The target is an NfeD-like C-terminal domain-containing protein from Cyanobacteriota.

Target sequence: MTNTLATPKRITLFDHPGIAEVVRVISSTERGRVKFKASFWPARFYHPSQSDDCVLPTEQVTVVGIDGITLLVMPIHASAQIA

Starting antibody Fv, numbered sequentially along each chain: VH: QVQLVQSGAEVKKPGSSVKVSCKASGGTYGNLILGWVRQAPGQGLEWVGSVILVFDKINYARKFQGRVTITADKSSNIAYMELTSLRFEDTAVYYCARLAIYDSDDDDYGDRLFIDVWGQGTTVTVSS VL: QSALTQPPSASGSPGQSVTISCTGTYNDVRDSDYISWYQQHAGKVPKLMIFEVSKRASGVPDRFSGSKSGNTASLTVSGLQAEDEADYYCSSYVDSDGIFVFGGGTKLTVL

Modelled complex:
């Protein structure tokens, strides 16, 4: 199936989610920042209404997609529960 | 230091297409957002679109969707912007731009998105 | 999609201060840390002056300062000098749209 790069959609979900290190806290209401693919990116939860917790610097998250320049992430424990 | 070198000036007829290139040198190509900005004579700056190289994520300004195609060749560090169905109003200088989104070392890590490098510009003239 | 509104012109005498406004929406200005200002002399490529609302780019004199309040970002040029005569553009990256937007530009004249 073609990826979403050929459409005017802002959100692109990745076929193979990756792992990133949190460098600025991510919460349900505030985006943070992660180190991913040798660079630093703003990051927010893909499911913000699902979590009232935050992910702290040095912890890891699953990178599932991108919206604009902001990476869409999930907490590792949520990803492990689904898998 | 990163430099952006663009292809030379073009004179085109209405209805044709133009493809402008931008070669990045002296820096890390794969972590860059390369953008395109145009400026018609006597007018302001206008965003065209960008590519996030590491993800092949392309974003177009709404005004240009359907007529512009942005591509990149990571192996050669060259980005391209192609504009089709040229009109007289497309006469402008087209700038390649690098957007910085980083802060590598510090607690003050705002989401720093700004244009830190500009190409020299490519003049495209649409005339009959 | 969002447009940033700047006055088309501004002027001041040498040594005076001038403030150039850049007004947008909540998402374009008030809730954005991506505000930057570019200077363009006639016939030249634009040059980054201010990023992240108020931080000066390398080599930019401290008489250039930036701020924001509500939906308006401001560039203040104090101690005006002849070389400050240029066009000035504000910009914002609108993350929800994945695009950069520019103001219409302000021609600063030093009298």
């Amino acid at each position: 199936m073609t990826n979403t790069l050929a459409t005017p959609k802002r959100i692109t979900l990745f076929d193979h989610p990756g792992i990133a290190e949190v460098v600025r806290v991510i919460s349900s209401t505030e985006r943070g920042r992660v180190k991913f693919k040798a660079s630093f990116w703003p990051a927010r939860f893909y499911h913000p209404s699902q979590s009232d917790d935050c992910v702290l610097p040095t912890e890891q998250v699953t990178v599932v997609g991108i919206d604009g320049i902001t990476l869409l992430v999930m907490p590792i424990h949520a990803s492990a529960q689904i898998a | 230091q990163v430099q952006l070198v663009q292809s030379g000036a073009e004179v085109k007829k209405p209805g044709s297409s133009v493809k402008v290139s931008c070669k990045a040198s002296g820096g890390t190509y794969g972590n860059l957002i390369l953008g395109w900005v145009r400026q018609a004579p006597g007018q302001g700056l206008e965003w065209v679109g960008s590519v996030i190289l590491v993800f092949d994520k392309i974003n177009y300004a709404r005004k240009f969707q359907g007529r512009v195609t942005i591509t990149a060749d990571k192996s050669s560090n060259i980005a391209y912007m192609e504009l089709t169905s040229l009109r007289f109003e497309d006469t402008a200088v087209y700038y390649c731009a690098r957007l910085a989104i980083y802060d590598s070392d510090d607690d003050d890590y705002g989401d720093r998105l700004f244009i830190d490098v500009w190409g020299q510009g490519t003049t495209v003239t649409v005339s009959s | 999609q969002s447009a940033l509104t700047q006055p088309p012109s501004a002027s001041g005498s040498p040594g005076q201060s001038v403030t150039i406004s850049c007004t947008g929406t909540y998402n374009d200005v008030r809730d954005s840390d991506y505000i930057s200002w570019y200077q363009q002399h006639a016939g030249k490529v634009p040059k980054l002056m201010i990023f992240e609302v108020s931080k000066r780019a390398s080599g930019v004199p401290d008489r250039f300062s930036g701020s924001k309040s509500g939906n308006t970002a401001s560039l203040t040029v104090s101690g005006l000098q002849a070389e400050d005569e240029a066009d000035y553009y504000c910009s914002s990256y609108v993350d929800s749209d994945g695009i950069f937007v520019f103001g219409g530009g302000t021609k600063l004249t030093v009298l």

Every structure and every effect on binding described here comes from computation, not experiment.

## Heavy-chain S104T

The first mutation, heavy-chain S104T, lies in CDR-H3, where the serine grazes target F40. Carrying it, the binder is predicted to attach about as firmly as the parent, which is the best design so far and here the starting Fv. Threonine also just grazes F40, so its extra methyl group seems to add little. The parent stays.

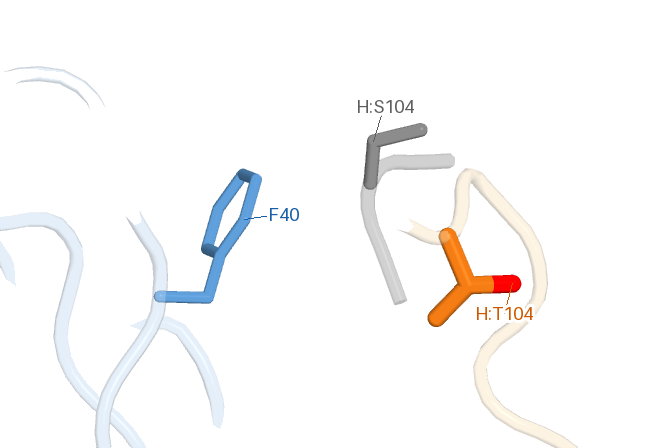
Heavy-chain S104T beside target F40, with the old side chain in gray, the new one in orange and target residues in blue. Each close-up shows one of several predicted models, with close polar atoms joined by dashes; the description keeps to bonds found in a majority of the models.

## Heavy-chain L53I

Heavy-chain L53I changes a CDR-H2 leucine that has no stable contact with the target. Relative to the parent, the mutant is an equivalent binder in the model. Isoleucine makes no contact either, and neighboring heavy-chain I52 loses its packing on target I69 at no evident cost. The mutation is not kept.

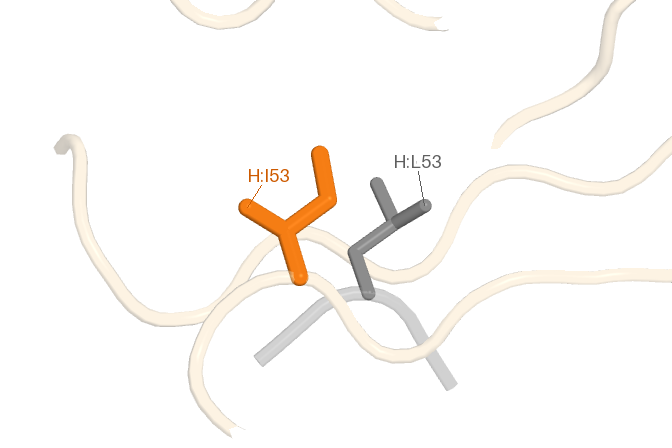
Heavy-chain L53I, with no target residue near enough to draw.

## Light-chain Y34T and S96N

Light-chain Y34T replaces a CDR-L1 tyrosine that hydrogen-bonds to target R31, and light-chain S96N a CDR-L3 serine whose backbone bonds to target R10. With both, predicted binding holds steady. The pose shifts, the threonine loses contact, and the asparagine only brushes target T7, P8 and R10. Neither hydrogen bond appears essential, and the parent stays.

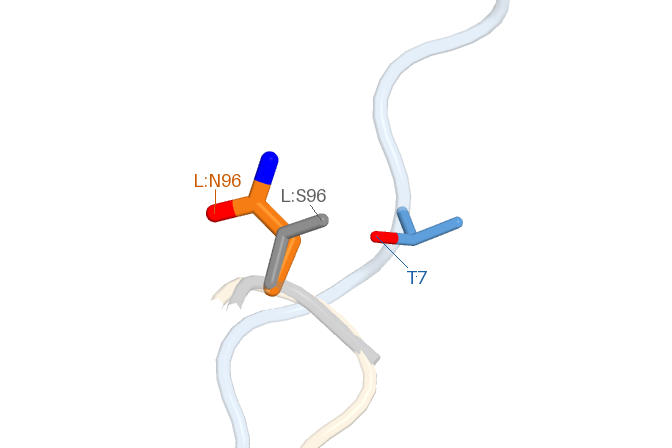
Light-chain S96N near target T7, with the old binder laid onto the new pose.

## Heavy-chain F55Y and I101S, light-chain S96A

This mutant combines heavy-chain F55Y and I101S with light-chain S96A. In CDR-H2, F55 packs against target F14, F36, K37, W41, I66 and L71. I101 rests on target W41, and the S96 backbone bonds to target R10.

Together, the mutations weaken the predicted association and are dropped. In a shifted pose, the tyrosine retains target F14, F36 and W41 but loses the rest, while the new serine merely skims target F40. Alanine preserves the backbone bond. A hydroxyl may suit this largely nonpolar pocket poorly, though the loss of isoleucine could also contribute.

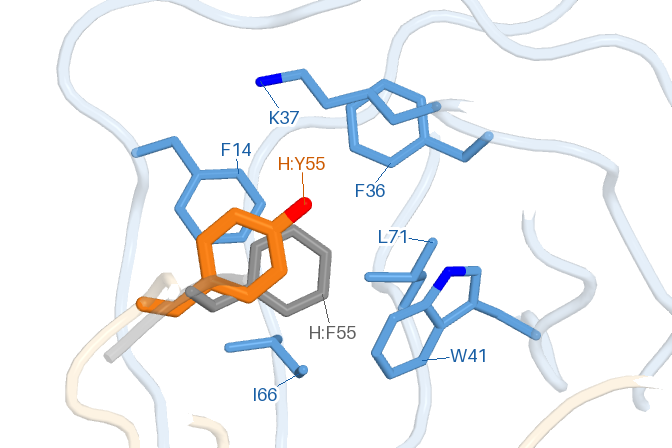
Heavy-chain F55Y among target F14, F36, K37, W41, I66 and L71.

## Heavy-chain N31I and D56I

Heavy-chain N31I replaces a CDR-H1 asparagine that bonds to the backbone of target A38 and packs on target S39. It comes with heavy-chain D56I, at a position without steady contact. Carrying both, the binder is impaired in predicted binding, so the parent stays. Heavy-chain I31 packs on target W41 but cannot make the side-chain hydrogen bond, and I56 finds no partner. Heavy-chain K57 also loses its bond to target T12. Either mutation could be responsible.

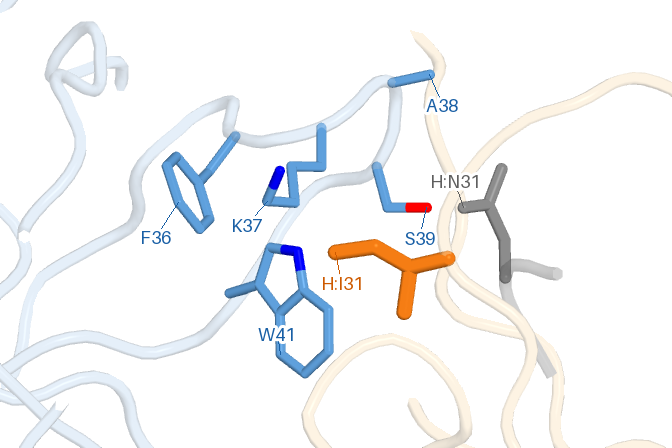
Heavy-chain N31I near target F36, K37, A38, S39 and W41.

## Heavy-chain V54F, light-chain S96D

Heavy-chain V54F enlarges a valine that packs on target K37 and W41, while light-chain S96D changes the serine bonded to target R10. This mutant is expected to attach less firmly and is set aside. Aspartate keeps the backbone bond, but the new phenylalanine packs only on K37, and heavy-chain F55 loses its own contact with that lysine. The ring may be too bulky beside F55.

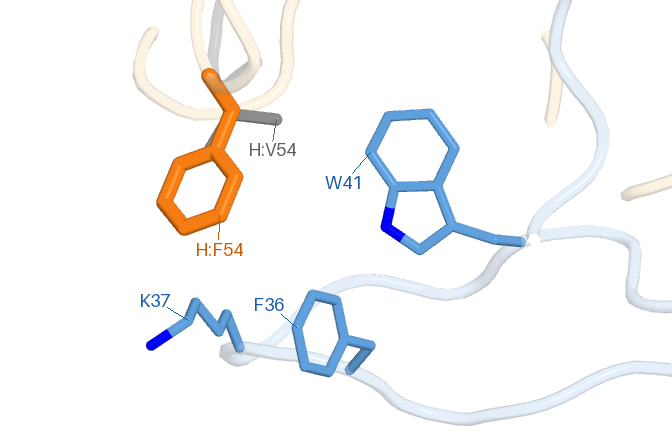
Heavy-chain V54F near target F36, K37 and W41.

## Heavy-chain D103N, light-chain Y34F and Y93W

Heavy-chain D103N joins light-chain Y34F and Y93W. In the parent, D103 grazes target F40, Y34 bonds to target R31, and Y93 brushes target G68 and I69. The model makes this mutant an equivalent binder, and the parent stays. The asparagine and phenylalanine have no stable contacts, and the tryptophan only brushes I69. Again the bond from light-chain Y34 looks dispensable.

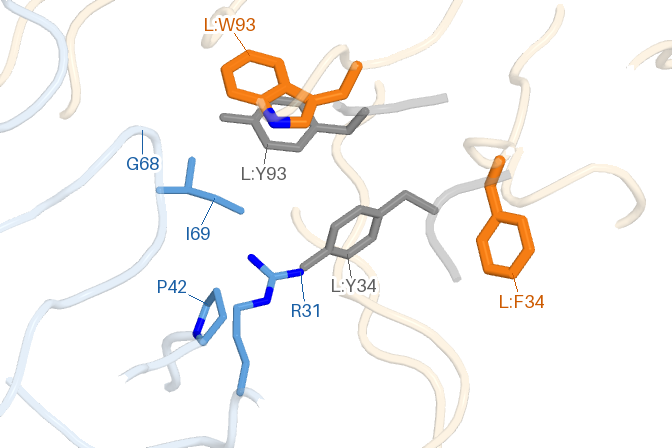
Light-chain Y93W and Y34F near target R31, P42, G68 and I69.

## Heavy-chain I101F

Heavy-chain I101F puts a ring in place of the CDR-H3 isoleucine that rests on target W41. Binding holds steady, per the model. The phenylalanine packs on target P42 and I69 instead, apparently exchanging one nonpolar contact for another of similar worth. The mutation is not kept.

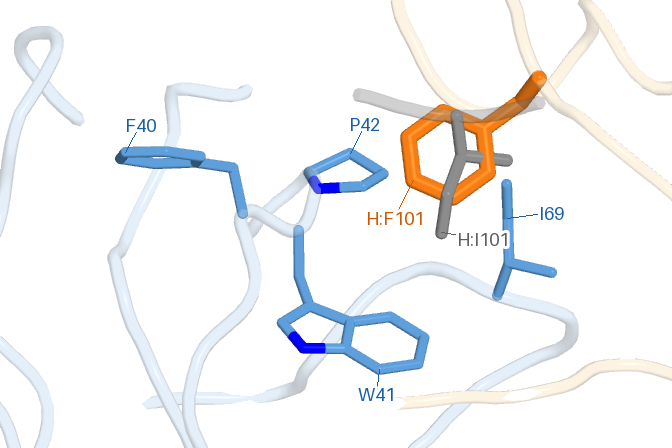
Heavy-chain I101F among target F40, W41, P42 and I69.

## Heavy-chain N31S and F55M, light-chain Y34Q

Heavy-chain N31S and F55M come with light-chain Y34Q. These change, respectively, the residue beside target A38 and S39, the ring in the pocket around target F36 and W41, and the tyrosine bonded to target R31.

The combination greatly weakens the predicted association, and the parent stays. No reliable pose emerges, so new contacts cannot be described. Because other mutants tolerate losing light-chain Y34, suspicion falls on the heavy chain, where flexible methionine may be a poor substitute for a flat ring.

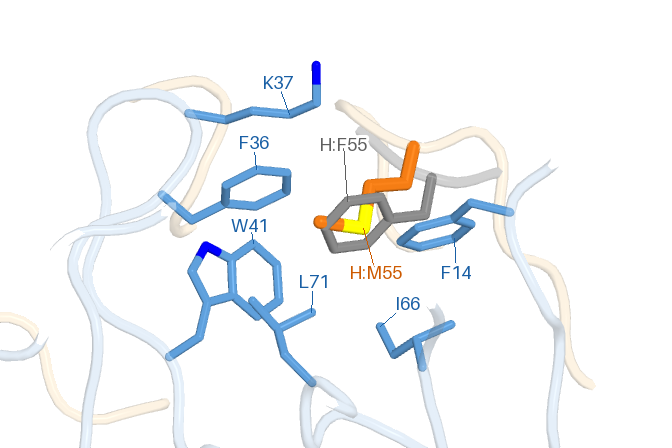
Heavy-chain F55M with target F14, F36, K37, W41, I66 and L71.

## Heavy-chain D56Y and Y109F, light-chain Y93R

Heavy-chain D56Y and Y109F alter residues without steady target contacts, and light-chain Y93R replaces the tyrosine that brushes target G68 and I69. Compared with the parent, the mutant is impaired in computed binding and is dropped. The pose moves, the new tyrosine stays out of contact, and the phenylalanine grazes target R33. The arginine lands close to target R31, making charge repulsion a plausible cause.

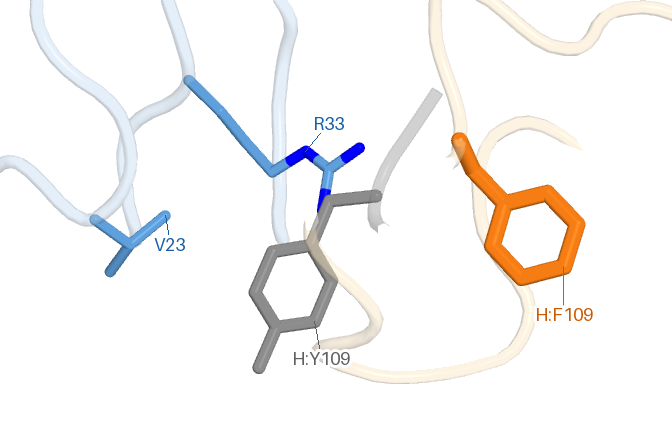
Heavy-chain Y109F near target V23 and R33.

## Heavy-chain D106W and Y109Q, light-chain S96D

Here heavy-chain D106W and Y109Q accompany light-chain S96D. D106 skims target R33, Y109 has no stable partner, and the S96 backbone bonds to target R10. The binder is predicted to attach with about equal firmness, so the parent stays.

The tryptophan makes no steady contact, the glutamine backbone bonds to target R24, and the aspartate keeps the bond to R10. Since S96D is tolerated here, heavy-chain V54F is the likelier cause of the earlier loss when those two were paired.

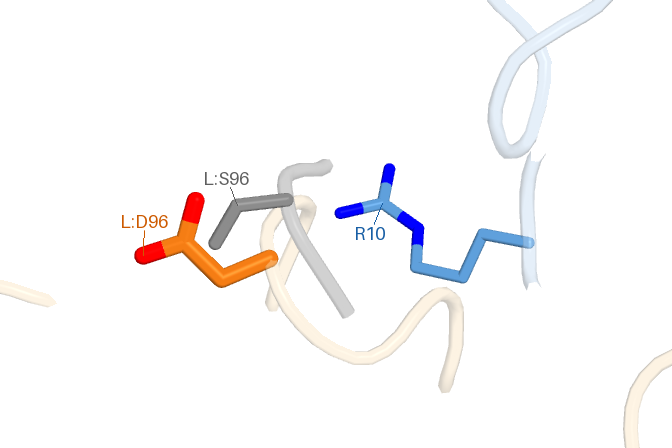
Light-chain S96D beside target R10.

## Heavy-chain D103Y, light-chain S32I

Heavy-chain D103Y replaces the aspartate that grazes target F40, and light-chain S32I changes a CDR-L1 serine without stable contact. The pair makes a better binder in the model, and this mutant becomes the parent.

The pose shifts. Tyrosine packs on target R33 and F40 and hydrogen-bonds to the F40 backbone, while the isoleucine remains out of contact. Heavy-chain S104 gains a backbone bond to target R24, and light-chain Y34 and S96 lose their bonds. The tyrosine is the likelier source of the gain, since its ring can lie against both arginine and phenylalanine.

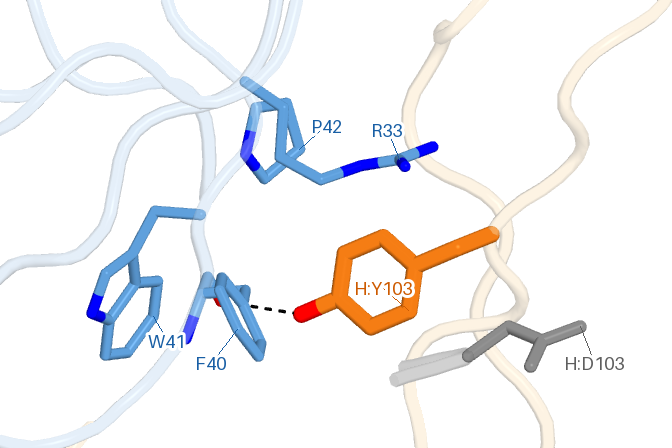
Heavy-chain D103Y near target R33, F40, W41 and P42, with the old binder laid onto the new pose.

## Heavy-chain Y103G

Heavy-chain Y103G removes the side chain that now engages target R33 and F40. Predicted binding drops, and the parent keeps its tyrosine. Glycine makes no stable contact, and the bond from heavy-chain S104 to target R24 disappears too. This single mutation shows that Y103 matters in the model, probably through direct contact and perhaps by steadying the loop.

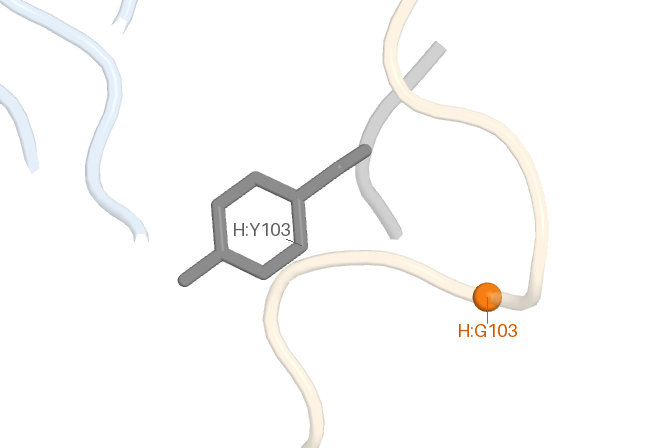
Heavy-chain Y103G, with the old binder laid onto the new pose and no target residue near enough to draw.

## Heavy-chain N31P, G110Y and D116F

This mutant carries heavy-chain N31P, G110Y and D116F. In the current parent, N31 packs on target S39 and W41, G110 grazes target R31, and D116 has no steady contact. The mutations strengthen the predicted association, and all three are carried forward.

Proline keeps the same packing, the tyrosine backbone bonds to target R31, and the phenylalanine stays out of contact. Nearby, heavy-chain D107 gains a salt bridge with target R24, and heavy-chain D108 a backbone bond to R31. Adding proline and removing glycine could stiffen the loops favorably, but no one mutation can be credited.

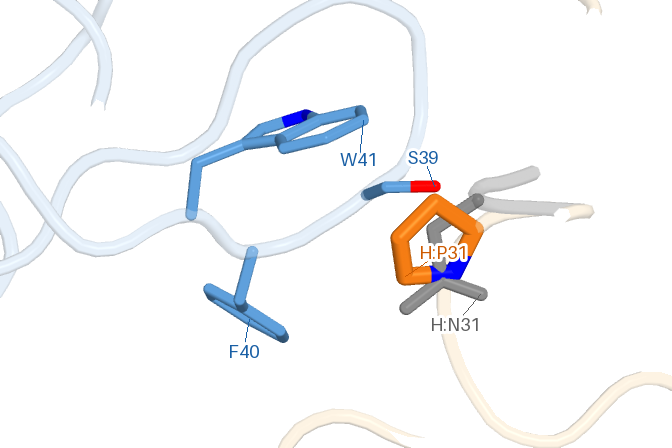
Heavy-chain N31P beside target S39, F40 and W41.

## Heavy-chain F55L and L113A

Heavy-chain F55L changes the ring in the nonpolar pocket, and heavy-chain L113A shortens a leucine that packs on target I69. Carrying both, the binder is impaired in modelled binding, and the parent stays.

In a shifted pose, the new leucine reaches target F14, K37 and W41 but misses F36, I66 and L71, and the alanine loses contact. Heavy-chain Y29 gains contacts with target R33 and F40, yet these apparently cannot offset the reduced nonpolar packing.

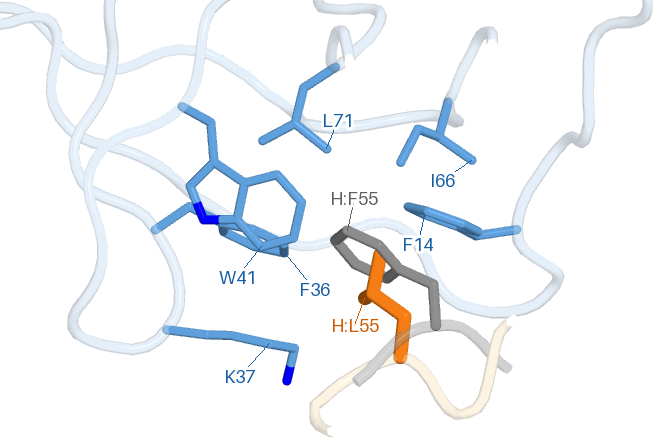
Heavy-chain F55L among target F14, F36, K37, W41, I66 and L71.

## Light-chain G98Q

Light-chain G98Q adds a side chain at a CDR-L3 position with no stable target contact. Carrying it, the binder is expected to attach more firmly, and this mutant becomes the parent.

The glutamine only brushes target R10 and G68, which hardly explains the gain. The effect may be indirect: heavy-chain Y29 now packs on and hydrogen-bonds to target R33 and F40, this time with the pocket phenylalanine intact. Heavy-chain K57 meanwhile loses its bonds to target R10 and T12.

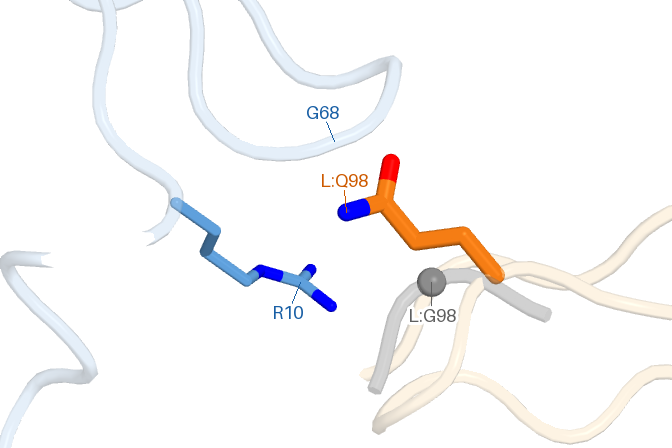
Light-chain G98Q near target R10 and G68.

## Heavy-chain Y29I and Y103L, light-chain Q98R

Heavy-chain Y29I and Y103L replace tyrosines that both engage target R33 and F40, with Y103 now also packing on target W41 and P42. Light-chain Q98R changes the glutamine near target R10 and G68. The mutant is predicted to be a far poorer binder and is dropped.

Isoleucine loses contact, and leucine keeps only R33 and P42, so neither holds F40. The arginine forms a salt bridge with target D67 and bonds to the R10 backbone, but also brings like charges together. Heavy-chain D111 loses its salt bridge with R10. Lost aromatic packing and repulsion may both contribute.

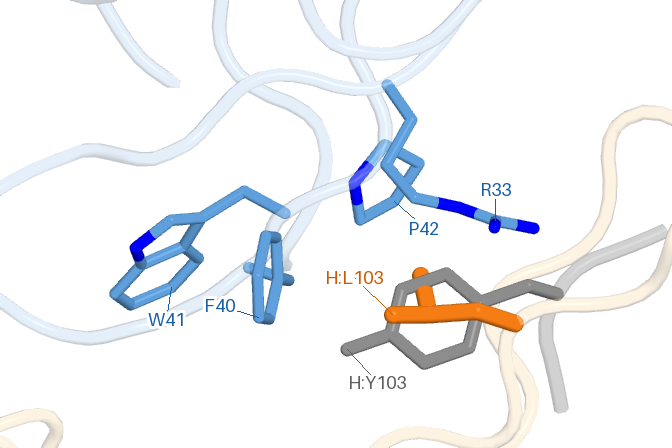
Heavy-chain Y103L near target R33, F40, W41 and P42.

## Heavy-chain D108S and D111N

Heavy-chain D108S and D111N each remove a negative charge. D108 grazes target R31, while D111 forms salt bridges with target R10 and R31 and hydrogen-bonds to target I69 and T70. Per the model, binding holds steady, and the parent stays.

Serine packs on R31 and bonds to its backbone. Asparagine gives up the salt bridges but packs on I69 and bonds to target D67 and T70. Neutral hydrogen bonds may be compensating for the lost charge pairs.

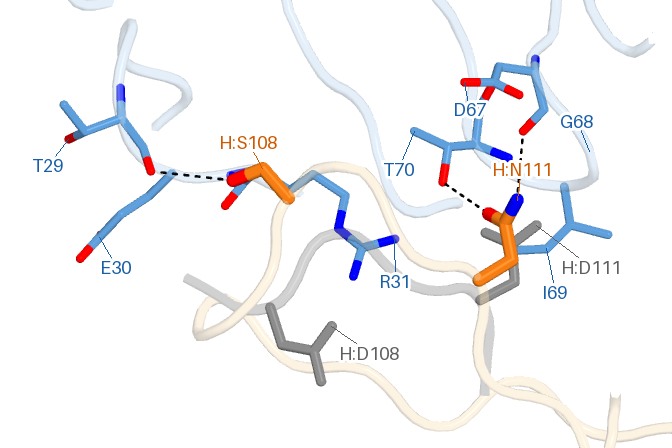
Heavy-chain D111N and D108S near target T29, E30, R31, D67, G68, I69 and T70.

## The resulting design

The best design carries heavy-chain N31P, D103Y, G110Y and D116F with light-chain S32I and G98Q. It is predicted to bind far better than the starting Fv, with a confidently modelled interface.

Final sequence: VH: QVQLVQSGAEVKKPGSSVKVSCKASGGTYGPLILGWVRQAPGQGLEWVGSVILVFDKINYARKFQGRVTITADKSSNIAYMELTSLRFEDTAVYYCARLAIYYSDDDDYYDRLFIFVWGQGTTVTVSS VL: QSALTQPPSASGSPGQSVTISCTGTYNDVRDIDYISWYQQHAGKVPKLMIFEVSKRASGVPDRFSGSKSGNTASLTVSGLQAEDEADYYCSSYVDSDQIFVFGGGTKLTVL

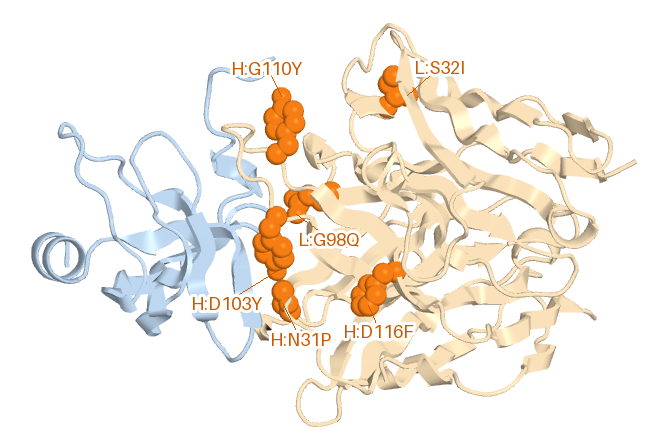
The final complex, with the target in pale blue, the binder in pale orange and the side chains that differ from the start as orange spheres.

## What this target wants

The predictions favor phenylalanine at heavy-chain 55, filling the pocket of target F14, F36, K37, W41, I66 and L71. Every mutant that replaces it fares worse, though each carries other mutations too. Compact nonpolar residues accompany it, with heavy-chain P31, I52 and V54 on target W41, and heavy-chain I101 and L113 on target I69.

At target R33 and F40, the model favors tyrosines that both pack and hydrogen-bond. The evidence is direct for heavy-chain Y103 and suggestive for heavy-chain Y29.

Around target R10, R24 and R31, it favors acidic or neutral polar partners, such as heavy-chain D105 and D111 and light-chain D95 and Q98, although individual salt bridges appear replaceable. The predictions argue against arginine at light-chain 93 or 98, a bulky ring at heavy-chain 54, and smaller side chains in place of the key aromatic residues.